Substitutions at a nanobody interface with a DUF357 domain

The helical surface of the DUF357 domain-containing protein considered here poses a mixed chemical problem. Aromatic and aliphatic side chains, which favor burial, lie among glutamates and a lysine, which need water or polar partners. A binder must cover the first group while accommodating the second. All structures and binding outcomes described here are computational predictions, with no experimental measurement behind them.

Target sequence: MEKLKEETLKMLEKIEPLVDRIKITDEKGEEMLTNMKAYIADSKHFLNNKDFIKAFESVVWSWAILEICEELEVLKIEK

Starting nanobody (VHH), 113 residues: QVQLQESGGGLVQPGGSLRLSCAASGTEAGSHPMGWYRQAPGKERELVASIIPGDRTLYAESVEGRFTISRDNVKNTLYLQMNSLKPEDTAMYYCRDFFRRSWGQGTQVTVSS

Residues are numbered sequentially along each chain, not by an antibody convention. Every substitution is in the binder, and each design is compared with the parent sequence, the best obtained up to that point.

1. The first design is p.Leu58His/p.Arg96Tyr. Leu58, in CDR2, packs against target Lys28, Met32 and Leu72, while Arg96, in CDR3, forms a salt bridge with target Glu67. The modelled interface deteriorates sharply, and no reliable binding pose emerges. Lost nonpolar packing, the lost charge pair or both could be responsible.

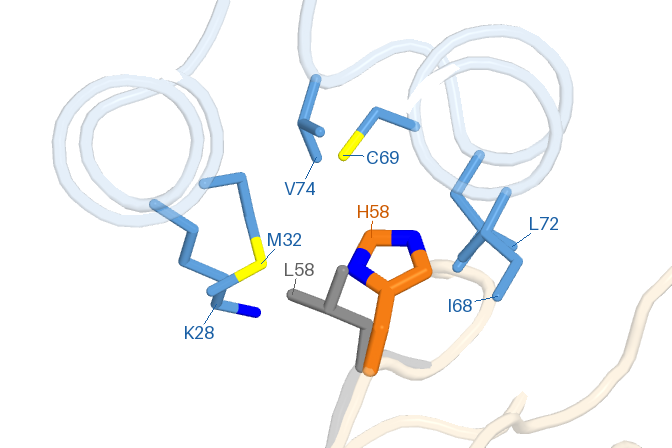
Close-up of p.Leu58His laid onto the parent's pose near target Lys28, Met32 and Leu72, with the old side chain gray, the new one orange and target residues blue. The close-ups each come from a single predicted structure, whose polar contacts are dashed; only those that persist from model to model count as bonds in the text.

2. In p.Ser50Thr/p.Leu58Ser, the same leucine changes together with CDR2 Ser50, which rests on target Ile68. Again the modelled interface deteriorates severely, leaving the binder's placement uncertain. Serine probably cannot replace leucine's hydrocarbon surface, and threonine's extra methyl may crowd Ile68, but the effects are not separated.

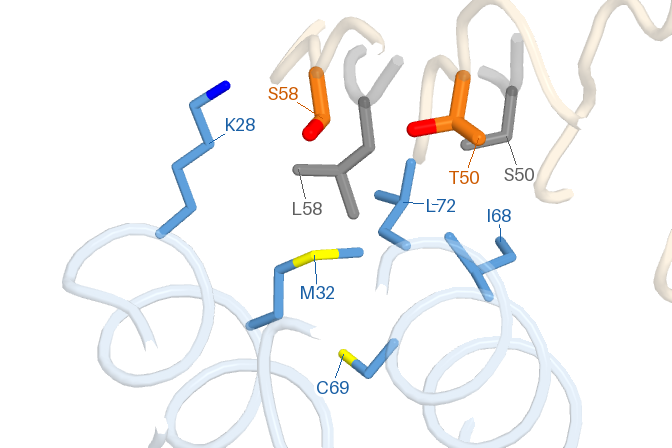
The substitutions p.Ser50Thr/p.Leu58Ser, with target Lys28, Met32, Ile68 and Leu72.

3. The substitution p.Arg56Ile replaces a CDR2 arginine that pairs with target Glu31. The modelled interface improves, and this design becomes the parent sequence. Ile56 packs on target Met32, while binder Pro53 loses contact with target Tyr39. Covering methionine plausibly contributes more than a salt bridge that must compete with water.

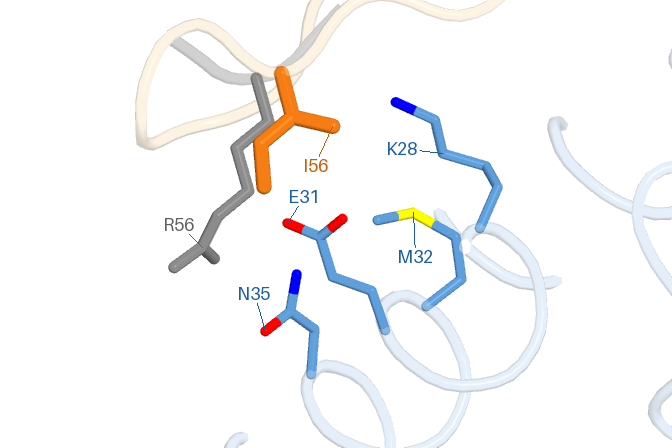
Position 56 in p.Arg56Ile, beside target Glu31 and Met32.

4. Design p.Leu58Val/p.Arg101Lys alters Leu58, now lying against target Lys28 and Met32, and CDR3 Arg101, which has no persistent partner. The modelled interface deteriorates. Val58 retains both contacts and adds target Leu72 and Val74, the backbone of binder Thr57 hydrogen-bonds to target Lys28, and Lys101 remains unengaged. These added contacts do not explain the decline.

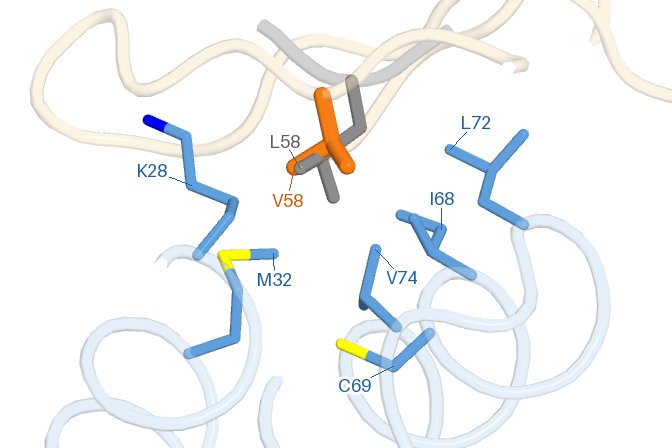
The p.Leu58Val site, with target Lys28, Met32, Leu72 and Val74.

5. Next, p.Ser50Thr/p.Phe98Tyr changes two neighbors of target Ile68; Phe98, in CDR3, also packs on target Glu67. A large deterioration of the modelled interface follows, without a dependable pose. Both substitutions add bulk near Ile68, so crowding is a reasonable inference. Thr50 also appears in design 2, but is not examined alone.

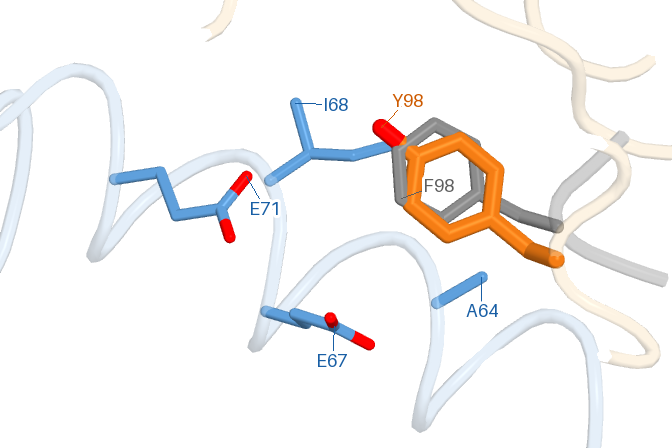
The p.Phe98Tyr substitution among target Ala64, Glu67, Ile68 and Glu71.

6. The pair p.Ser31Val/p.Leu58Val involves CDR1 Ser31, which only grazes target Trp61, and Leu58, on target Lys28 and Met32. The modelled interface deteriorates. Val31 packs on Trp61, and Val58 contacts target Met32 and Leu72 but not Lys28. Since design 4 shares both Val58 and this outcome, valine may be too short to fill the site well.

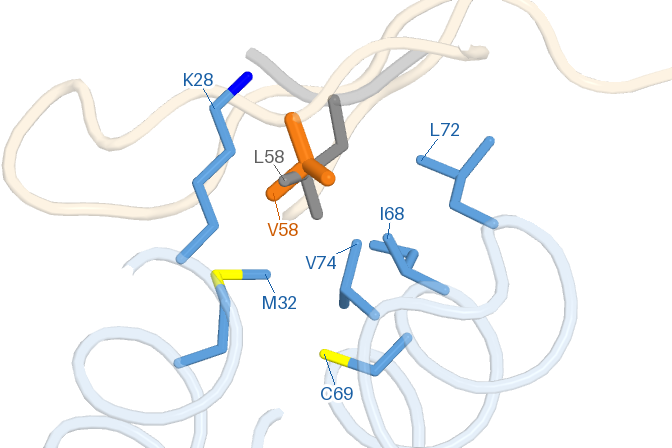
A view of p.Leu58Val with target Lys28, Met32 and Leu72.

7. With p.Ile56Arg/p.Tyr59Leu, the isoleucine on target Met32 reverts, and CDR2 Tyr59, in marginal contact with target Leu72, is replaced. Here the modelled interface deteriorates. Arg56 regains its salt bridge to target Glu31, Leu59 skims target Lys28 and Leu72, and binder Leu58 picks up Leu72. The result agrees with the preference for isoleucine in design 3, although Leu59 may contribute.

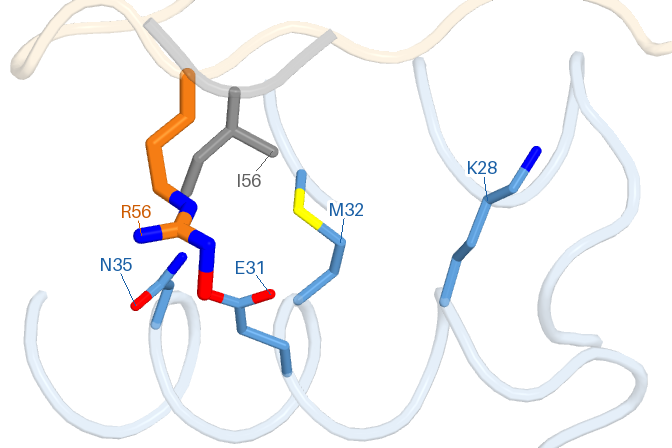
The p.Ile56Arg substitution near target Glu31 and Met32.

8. Design p.Arg96Ile/p.Phe98Val exchanges the arginine paired with target Glu67 and the phenylalanine lying over target Glu67 and Ile68. The modelled interface deteriorates greatly, and no pose can be assigned with confidence. Isoleucine cannot balance the glutamate's charge and valine offers less surface than phenylalanine, so either loss could matter.

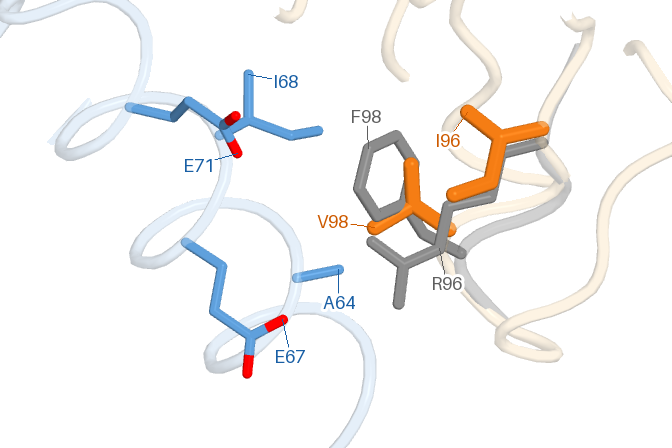
The substitutions p.Arg96Ile/p.Phe98Val, facing target Glu67 and Ile68.

9. A single substitution, p.Ser50Arg, replaces the serine against target Ile68. The deterioration of the modelled interface is severe, with no credible pose. This change stands alone, so the effect belongs to position 50. A long, charged side chain probably finds neither room nor a suitable partner on this nonpolar patch.

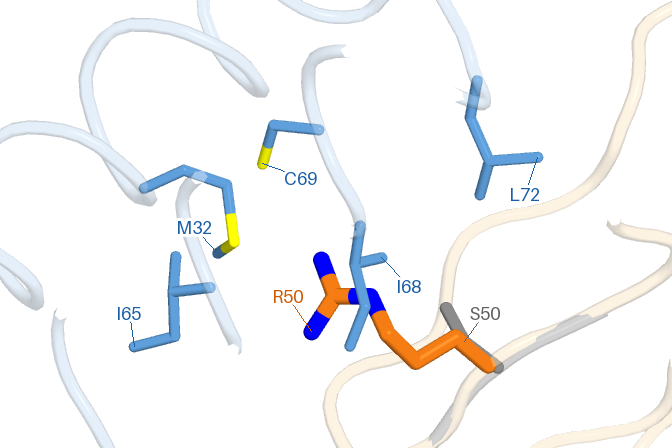
The p.Ser50Arg variant laid onto the parent's pose, near target Ile65, Ile68 and Leu72.

10. Design p.Pro33Ala/p.Leu58Ile/p.Phe99Leu spans all three CDRs. Pro33 packs on target Trp61 and Ala64, Leu58 on target Lys28 and Met32, and Phe99 on target Glu57, Val60 and Trp61. The modelled interface deteriorates drastically and the pose becomes unreliable. Removing both rings that flank Trp61 is a plausible cause, though this design cannot distinguish among its substitutions.

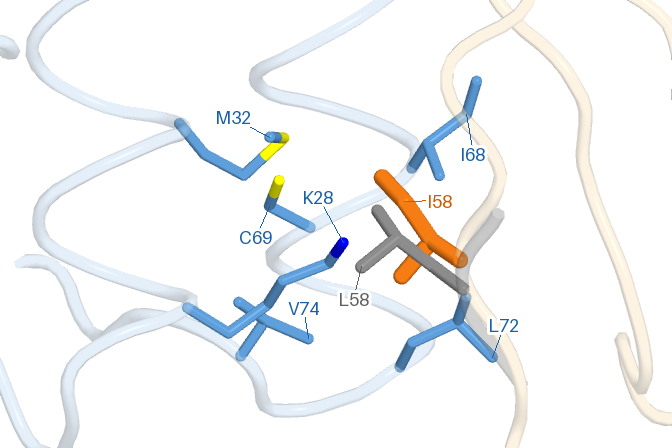
Position 58 in p.Leu58Ile, with target Lys28, Met32 and Leu72.

11. In CDR1, p.Ser31Asn/p.His32Asn replaces a serine that brushes target Trp61 and a histidine without a lasting contact. The modelled interface improves, and both substitutions pass into the parent sequence. Asn31 packs on Trp61, Asn32 touches it lightly, and binder Pro53 recovers target Tyr39. Flat amide groups may suit the indole ring, but neither asparagine can be credited separately.

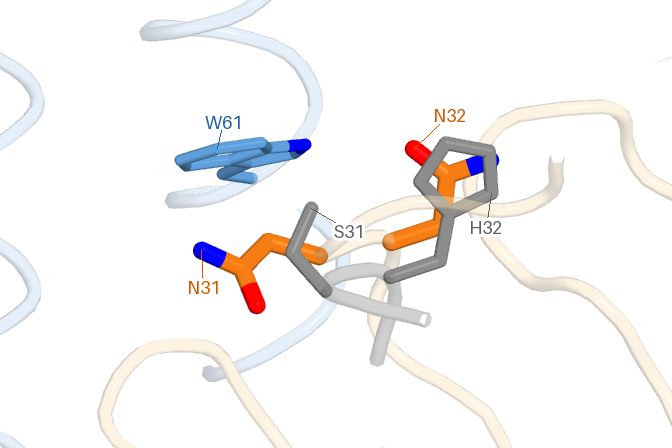
The substitutions p.Ser31Asn/p.His32Asn beside target Trp61.

12. Design p.Ser50Ala/p.Arg101Asn changes the serine on target Ile68 and an arginine that now makes glancing contact with target Glu67. The modelled interface improves, giving a new parent sequence. Ala50 still packs on Ile68, whereas Asn101 has no steady partner. Alanine may avoid the cost of burying a hydroxyl, and its small size fits the poor results with threonine and arginine; Asn101 may nevertheless share the gain.

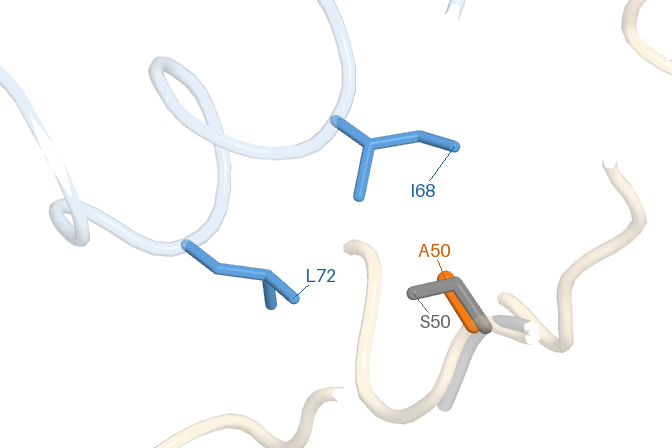
The p.Ser50Ala substitution, with target Ile68 and Leu72.

13. The substitution p.Glu28Thr concerns a binder CDR1 glutamate that makes no sustained contact with the target. The modelled interface is essentially unchanged, and the parent sequence stands. Thr28 is equally unengaged, which probably explains why removing the charge matters so little.

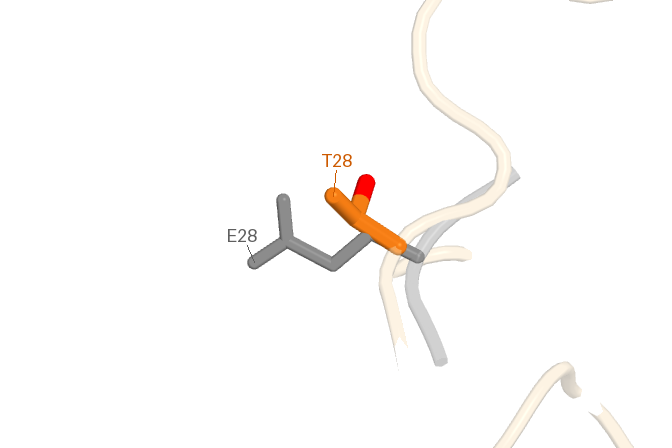
The p.Glu28Thr site, with no target residue close enough to be drawn.

14. In p.Phe98Leu, the ring that now covers target Ala64, Glu67 and Ile68 becomes aliphatic. The modelled interface holds roughly steady, and the substitution is not retained. Leu98 keeps Ala64 and Ile68 but loses Glu67. Binder Tyr37 loses its hydrogen bond and packing with target Glu71, which instead hydrogen-bonds to the backbone of binder Leu47; binder Ile56 leaves target Met32. Sufficient nonpolar bulk at position 98 thus appears more important than aromaticity.

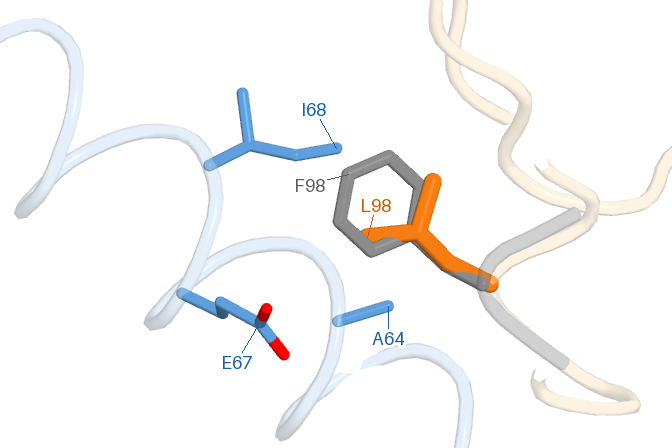
The p.Phe98Leu substitution against target Ala64, Glu67 and Ile68.

15. Design p.Leu58Ile exchanges the leucine on target Lys28 and Met32 for its isomer. The modelled interface stays about the same, so the parent sequence is kept. Ile58 packs on target Met32 and Leu72, and the backbone of binder Thr57 hydrogen-bonds to target Lys28. Size and hydrophobicity seem to matter more here than branching, which points to positions 33 and 99 as the likelier causes in design 10.

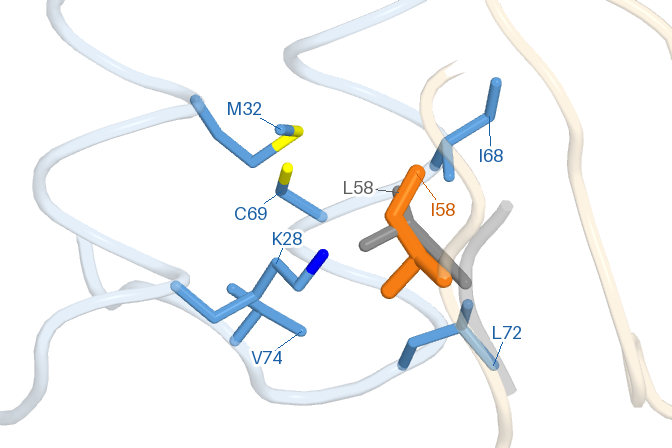
A view of p.Leu58Ile with target Lys28, Met32, Leu72 and Val74.

16. Design p.Glu28Thr/p.Ile52Val/p.Arg100Asn alters CDR2 Ile52, which packs on target Met32 and Ile65, and binder Glu28 and Arg100, neither of which has a stable partner. The modelled interface improves, and all three substitutions are retained. Val52 keeps only Ile65, while Thr28 and Asn100 remain unengaged. The contacts do not account for the gain. Since Thr28 alone is neutral, position 52 or 100 is the more probable source.

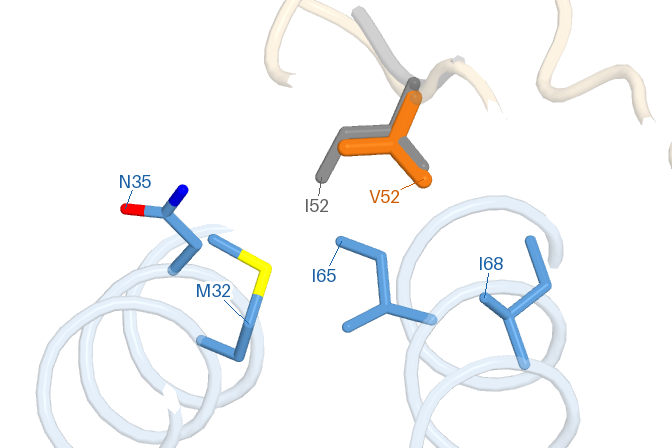
The p.Ile52Val substitution, with target Met32, Asn35, Ile65 and Ile68.

Design 16 is the best overall, with a confidently predicted interface that improves greatly on the starting one. It carries p.Glu28Thr/p.Ser31Asn/p.His32Asn/p.Ser50Ala/p.Ile52Val/p.Arg56Ile/p.Arg100Asn/p.Arg101Asn.

Final sequence: QVQLQESGGGLVQPGGSLRLSCAASGTTAGNNPMGWYRQAPGKERELVAAIVPGDITLYAESVEGRFTISRDNVKNTLYLQMNSLKPEDTAMYYCRDFFNNSWGQGTQVTVSS

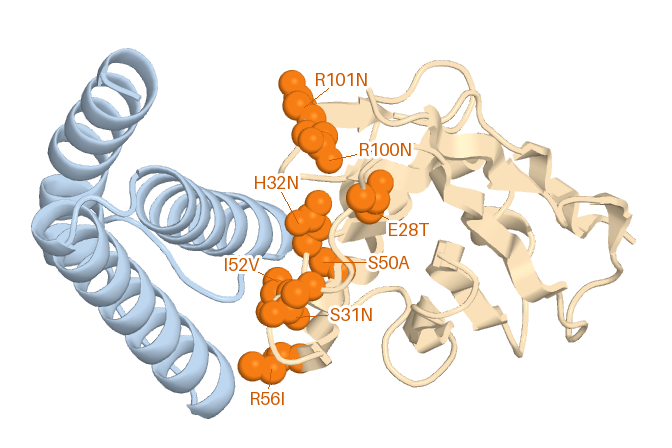
The whole final complex, with the target pale blue, the binder pale orange and side chains that differ from the start shown as orange spheres.

The predictions favor closely fitted nonpolar coverage of these helices. Target Ile68 is best met by a small residue at binder position 50, such as alanine, and by phenylalanine or leucine at 98, with binder Val52 on target Ile65. Target Met32 suits isoleucine at 56 and leucine or isoleucine at 58. Around target Trp61, the favored arrangement combines binder Asn31, Pro33 and Pro53, with Phe99 on nearby target Phe56, Glu57 and Val60. Binder Arg96 supplies a charge partner for target Glu67, though its value is never isolated. Framework Tyr37, hydrogen-bonded to target Glu71, and Leu47, on target Ile68, Glu71 and Leu72, complete the interface but are never varied.

The same predictions argue against arginine at 50 or 56. Less decisively, because the substitutions occur only in combination, they disfavor threonine at 50, short or polar residues at 58, tyrosine or valine at 98, and loss of Pro33, Arg96 or Phe99. Additional contacts alone are no assurance of stronger predicted binding.